A nanobody against a heme NO-binding domain protein

The target was a heme NO-binding domain-containing protein from the Halobacteriales, possibly a single domain of it.

Target sequence: MHGIVLKGLKDFVVTHHGHEAWQAIQTEAGLKGKIYVPVTEYPDEEVMTLVGAASSITDTDVPDLLEEFGRFLVTPLLETYGVHVNKDWTGLELVANVEKYIHTSLRAKEISAYTPPELQSGWIESDRVGIIYDSDRKLCHFARGLMVGIGQYFNDPLRIEEPSCMHNGDNQCRFVVSRAGTI

Starting nanobody: QVQLQESGGGLVQAGGSLRLSCAASEHSFNIWLVGWFRQAPGKEREFVAAIDLRDGELYYADSVKGRFTISRDNAKRTQYLQMSSLKPEDTAVYYCAAVGVVLDDGYIRDKWYWGQGTQVTVSS

Here is the predicted structure of the unmutated complex.
């Protein structure tokens, strides 16, 4: 997991629950005093341990925590990596291209390791985007949060349907994303 | 192309101080983190200190916390490493680093920029 995500998790917890909650989460996770350098890579199991401890300490179930965290993380990710985003895109257009602009940064290793994409995106119709999430990390709720947050960031609210999900026993999570509109 | 130039390395007695400097040779477009790493003979390059330019947060390795201070002059695009209470185990080549964002073959990636390194030798 890219360290920007770990730093983002700390910032999310500190913003919503304060520094004392973050310290308690690290202590419960067995990671007391560990510092997450945003350009370093950390084991995925460490992230999931922190999420589990955060769920316990904040009394928020893991799916809701991950979705809220995903919404929170959009702003710092786009402020860092959005410099190459097409200026003419809306939120839905960014979601259609998310593999190139967000996914790679979340999978980058510390120096040069390439990791295959966990998330595939593409237009189904002129106004609908299909997303396939397939990863051992099983972060479908976090991916959903990111997509909702992209819609919010661009003032382009998105509707997200989930015809299949790994958490319901399917092989992968599938999303269909469209503009929410006024209706 | 971004190039980093270190200066300020040398020989110093244990308990002494040194200040390393690192300047970019041109504009550092899309740089979001700057820092220092070091490599002792026969060891892997290790993290020393960093500044996250997005929020100004400072990071230190446990081995240098309380003894080293990282800082940056944004107007000069120069970062500094103030090293005090130096120990023989701080002997290493010190590398300035910066991390930016590039578009590579249609993908957004972190791009690492490294200096050539400056030797710091701490005698007992």

The site combined helices bearing Lys7, Lys10, Thr80, Tyr81 and Lys100 with loops bearing His2, Val37 to Val39, Val83 and His84. Numbering runs sequentially along each chain, not by an antibody scheme. All structures and changes in binding were computed, and none was measured.

Each variant was built on and compared with the template, the best design up to that point. Substituted residues are always the nanobody's, and the partners they touched are the target's.

1. The first variant had asparagine in place of Leu33, methionine in place of Tyr107 and leucine in place of Asp110. Leu33 had rested on Pro38 and Val39, Tyr107 on Lys100 and Thr104, and Asp110 had hydrogen-bonded to His2 and Tyr81. It scored far below the template, with no reliable pose. Leucine cannot make those hydrogen bonds, though any of the substitutions could have been responsible.

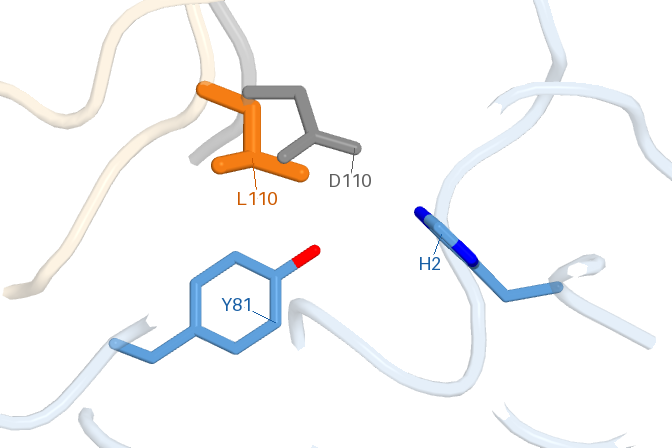
Leucine (new, orange) in place of Asp110 (old, gray), laid onto the template's pose, with target His2 and Tyr81 in blue. Dashes in these pictures mark polar contacts in a single prediction; the text counts only contacts that most of the models share.

2. In CDR3, isoleucine stood in place of Val101, and leucines in place of Tyr107 and Ile108. Val101 had contacted Thr80, Tyr81 and Val83, Tyr107 Lys100 and Thr104, and Ile108 Tyr81, His84 and Tyr101. This was a much poorer predicted binder, and its placement was uncertain. All three positions stayed hydrophobic, so side-chain shape may have mattered.

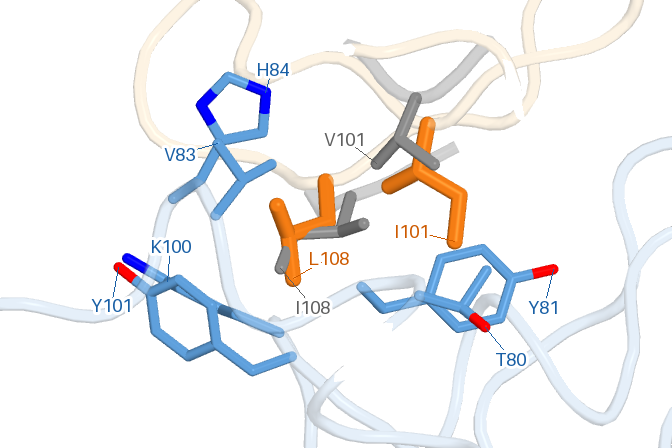
The substitutions at 101 and 108, laid onto the template's pose near target Tyr81, Val83, His84 and Tyr101.

3. Proline went in place of Arg54, a CDR2 residue that lay against Ile4 and hydrogen-bonded to Thr80. The substitution was expected to reduce affinity. Proline only grazed Thr80, and a new salt bridge from nanobody Asp52 to target Lys7 apparently did not make up the loss.

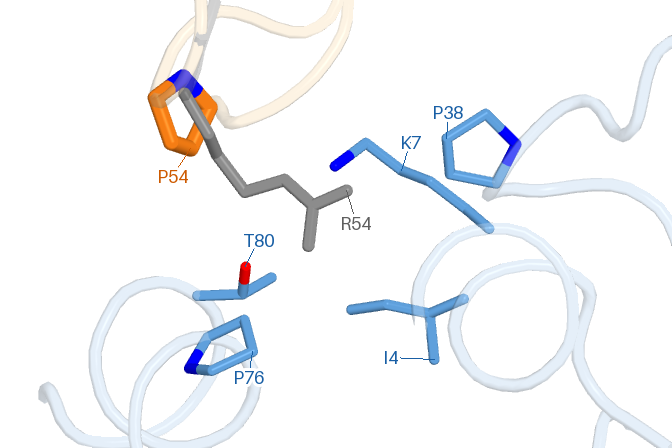
Proline in place of Arg54, with target Ile4, Lys7 and Thr80.

4. Next came glutamate in place of Leu103, which had leaned on His84 from CDR3. The variant scored above the template and replaced it. Glutamate kept that contact and added a salt bridge to Lys100, the likely source of the gain.

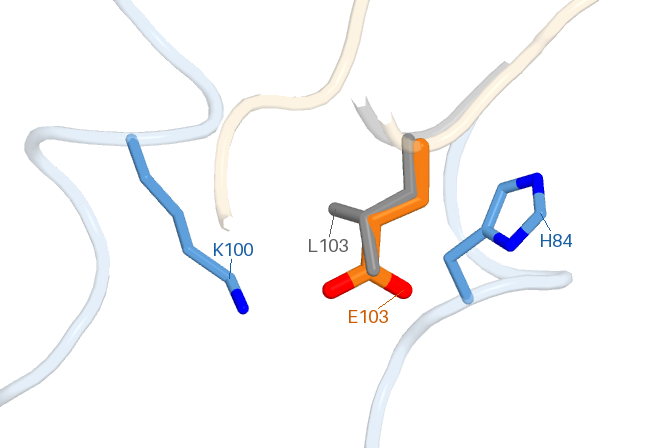
Glutamate in place of Leu103, with target His84 and Lys100.

5. Tyrosine was put in place of Asn30, a CDR1 residue touching Val83. Predicted affinity was essentially unchanged, and the template stayed. Tyrosine added contact with Thr80 and a hydrogen bond to the Glu79 backbone, but these brought no evident benefit.

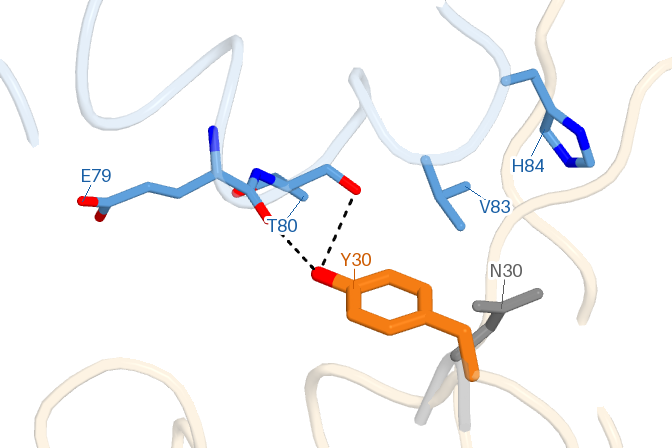
Tyrosine in place of Asn30, with target Glu79, Thr80 and Val83.

6. This variant had isoleucine in place of Trp32, glutamine in place of Val102 and tyrosine in place of Trp112. Trp32 had spanned His2, Pro38, Val39 and Thr80, Val102 had brushed His84, and Trp112 had met Val39. It was far inferior by the score and could not be positioned with confidence. Shrinking both tryptophans may have removed too much nonpolar surface around target Val39.

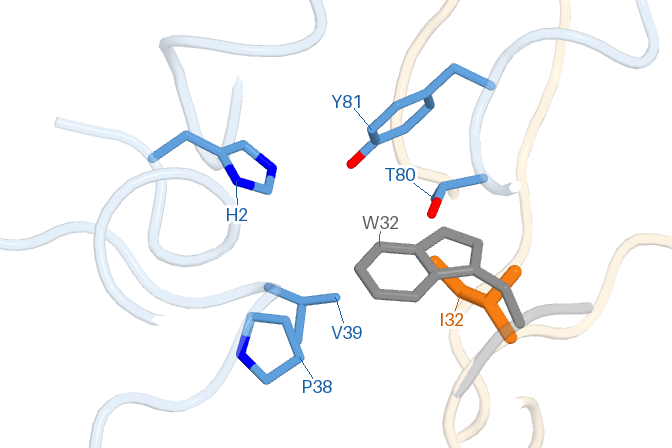
Isoleucine in place of Trp32, with target His2, Pro38, Val39 and Thr80.

7. Tyrosine in place of Asn30 returned, with phenylalanine in place of Leu33 and asparagine in place of Asp52. The old residues had touched Val83, Pro38 with Val39, and Pro38, respectively. The variant scored about level with the template and was not kept. Phe33 reached Val37, but nanobody Arg54 and Tyr59 lost hydrogen bonds to Thr80 and Lys7, so gains and losses perhaps cancelled.

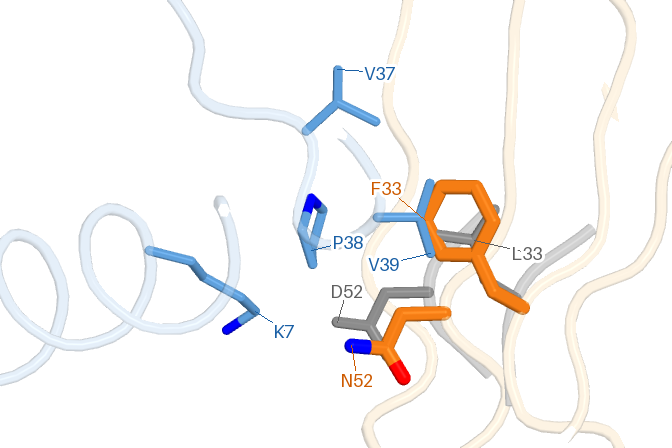
The substitutions at 33 and 52, with target Lys7, Val37, Pro38 and Val39.

8. Methionine went in place of Trp32, asparagine in place of Val101 and serine in place of Arg109. Trp32 had covered His2, Pro38, Val39 and Thr80, Val101 had met Thr80 and Tyr81, and Arg109 had skimmed Thr104. Together they were expected to reduce affinity sharply, and no dependable pose emerged. Losing a ring and making a packing residue polar were both plausible causes.

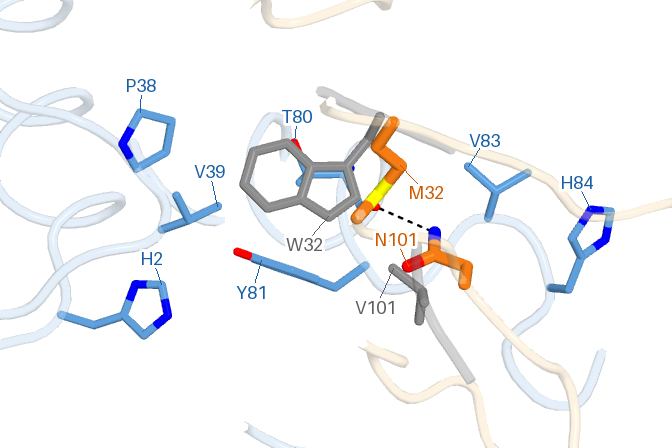
The substitutions at 32 and 101, with target Pro38, Val39, Thr80 and Tyr81.

9. Aspartate stood in place of Glu103, tryptophan in place of Tyr107 and serine in place of Arg109. Glu103 had paired with Lys100, Tyr107 had lain on Lys100 and His103, and Arg109 had hardly met Thr104. The score fell far below the template's. Ser109 reached target Lys109, but neither Asp103 nor Trp107 contacted Lys100. Aspartate was probably too short for the salt bridge, although its effect was not isolated.

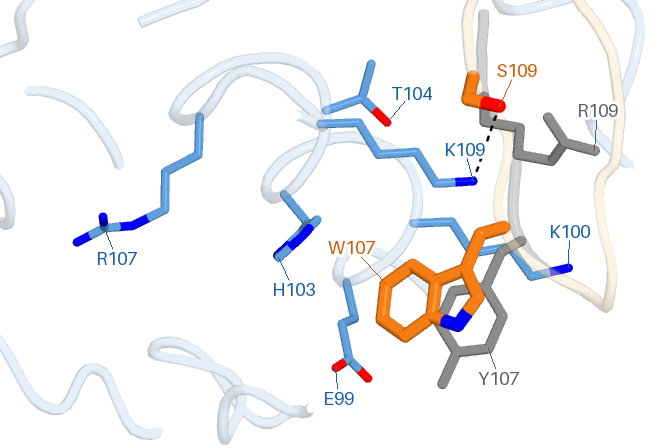
The substitutions at 107 and 109, with target Lys100, His103 and Lys109.

10. Here phenylalanine was in place of Arg54, leucine in place of Val99 and lysine in place of Val101. Arg54 had contacted Ile4 and Thr80, Val99 Val39, and Val101 Thr80 and Tyr81. A much poorer predicted binder resulted, in a different pose. Phe54 now lay near Trp89 and Tyr101, Leu99 met Tyr114, and Lys101 paired with Glu99. A charge at 101 may have been incompatible with the original packing.

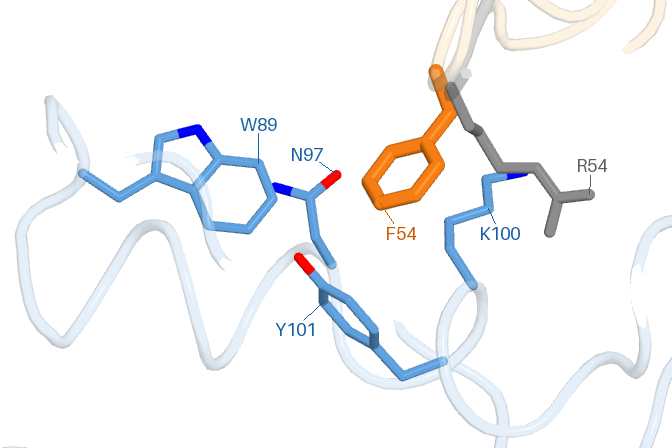
Phenylalanine in place of Arg54, the template laid onto the variant's pose, with target Trp89, Asn97, Lys100 and Tyr101.

11. Lysine was tried in place of Arg54, glutamate in place of Tyr59 and phenylalanine in place of Ile108. Arg54 had hydrogen-bonded to Thr80, Tyr59 had bonded to Lys7 and lined Ile35 to Pro38, and Ile108 had nestled among Tyr81, His84 and Tyr101. By the score this was greatly inferior, with no trustworthy pose. Glutamate may have suited the nonpolar loop poorly, or phenylalanine may have crowded its neighbours.

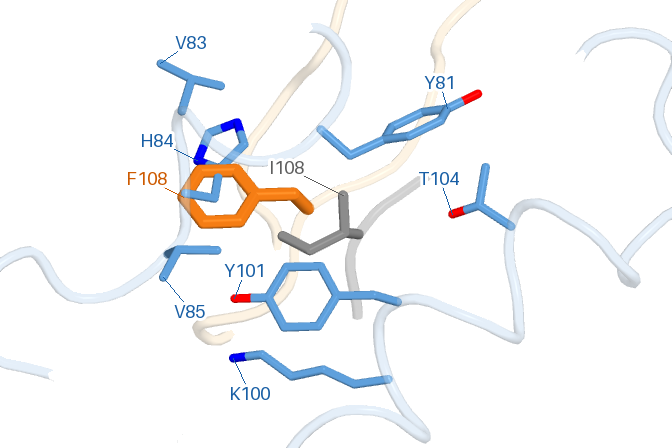
Phenylalanine in place of Ile108, laid onto the template's pose, with target Tyr81, His84 and Tyr101.

12. Three earlier substitutions were combined: tyrosine in place of Asn30, phenylalanine in place of Leu33 and proline in place of Arg54. The old residues had touched Val83, Pro38 with Val39, and Ile4 with Thr80, respectively. The combination was expected to enhance affinity and became the template. Tyr30 hydrogen-bonded to the backbones of Glu79 and Thr80, Phe33 added Val37, and nanobody Tyr107 bonded to target Glu99. Proline had scored lower alone, so its effect seemed to depend on context, perhaps because Tyr30 now took over the bonding to Thr80.

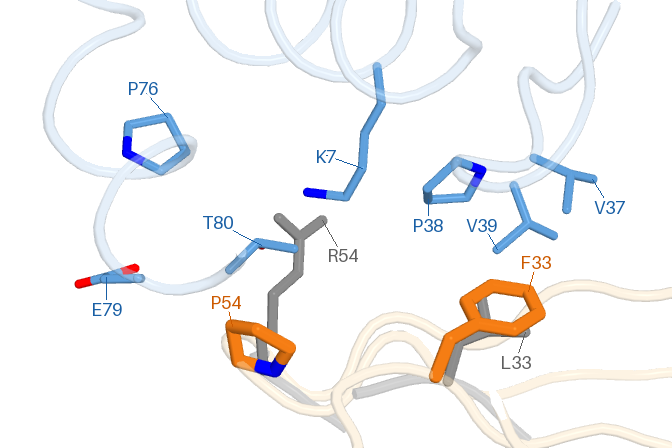
The substitutions at 33 and 54, with target Val37, Pro38, Glu79 and Thr80.

13. Asparagine went in place of Ser28, serine in place of Phe29 and asparagine in place of Asp52. The first two had no stable partners, while Asp52 touched Pro38 and formed a salt bridge with Lys7. This was a better predicted binder, and all three were carried forward. Asn52 still touched both partners without the salt bridge, Asn28 and Ser29 made no lasting contact, and Tyr30 lost its bond to Thr80. The contacts did not explain the gain.

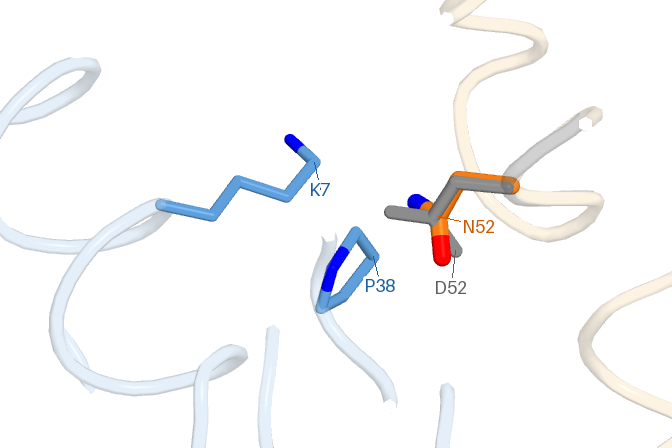
Asparagine in place of Asp52, with target Lys7 and Pro38.

14. Leucines stood in place of Phe33 and Asn52, and isoleucine in place of Tyr107. Phe33 had covered Val37 to Val39, Asn52 Lys7 and Pro38, and Tyr107 Glu99, Lys100, His103 and Ile111. The variant scored far below the template. Leu33 lost Val37, Leu52 lost Pro38, and Ile107 kept no stable contact, so reduced packing was the likely cause.

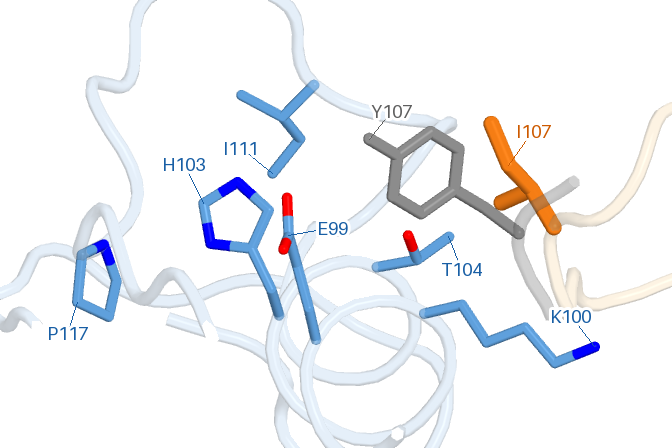
Isoleucine in place of Tyr107, with target Glu99, Lys100, His103 and Ile111.

15. Aspartate was put in place of Glu57, threonine in place of Tyr107 and phenylalanine in place of Asp110. Glu57 had bridged Lys7 and Lys10, Tyr107 had hydrogen-bonded to Glu99, and Asp110 to His2 and Tyr81. A large drop in affinity was predicted. Asp57 reached only Lys7, Thr107 touched only Thr104, and nanobody Glu103 lost its salt bridge. Phe110 packed more widely but without hydrogen bonds, apparently too little to offset the polar losses.

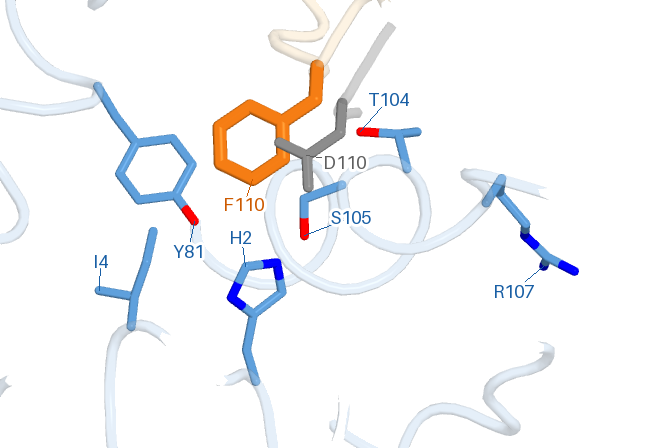
Phenylalanine in place of Asp110, with target His2, Ile4, Tyr81 and Ser105.

16. Phenylalanine went in place of Trp32, which touched His2, Pro38, Val39 and Thr80. The score hardly moved, and the template was retained. The smaller ring kept Val39 and Thr80 and traded the others for Tyr81, suggesting that either aromatic could serve.

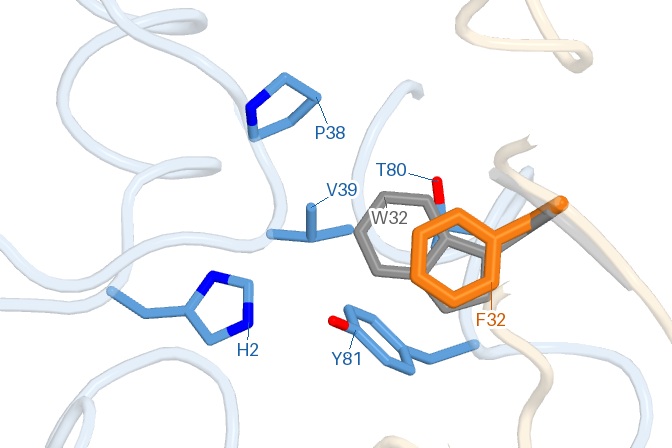
Phenylalanine in place of Trp32, with target His2, Pro38, Val39, Thr80 and Tyr81.

The best design was variant 13, carrying Asn28, Ser29, Tyr30, Phe33, Asn52, Pro54 and Glu103. It scored far above the starting nanobody, with a confidently predicted interface.

Final sequence: QVQLQESGGGLVQAGGSLRLSCAASEHNSYIWFVGWFRQAPGKEREFVAAINLPDGELYYADSVKGRFTISRDNAKRTQYLQMSSLKPEDTAVYYCAAVGVVEDDGYIRDKWYWGQGTQVTVSS

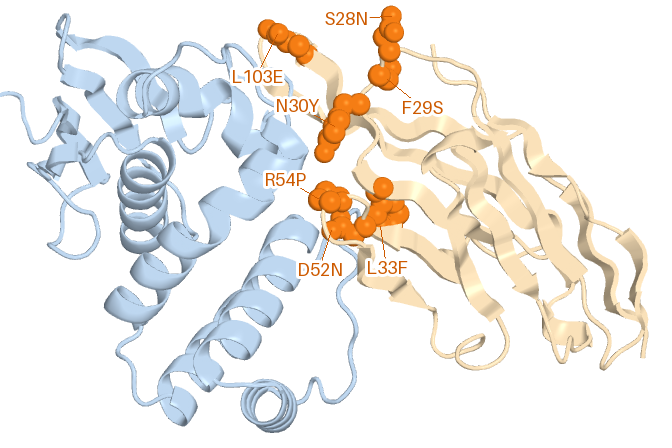
The final complex, target pale blue and nanobody pale orange, with side chains that differ from the start as orange spheres.

The predictions favored aromatic nanobody residues at 32, 33, 59 and 112 over the target's Val37 to Val39 loop, and aliphatic Val101 and Ile108 against target Tyr81. They favored acids with enough reach for the target's lysines: Glu57, beside Asp55, for Lys7 and Lys10, and Glu103 for Lys100, the only substitution to help on its own. The best design also kept Asp110 bonded to target His2 and Tyr81, and Tyr107 bonded to target Glu99. Tyr30, Phe33 and Pro54 were favored as a set.

What the predictions disfavored was shortening those glutamates, removing the ring at 32, making 110 hydrophobic, or replacing Val101, Tyr107 or Ile108. Each of these was tried only alongside other substitutions, so the individual warnings remained inferences.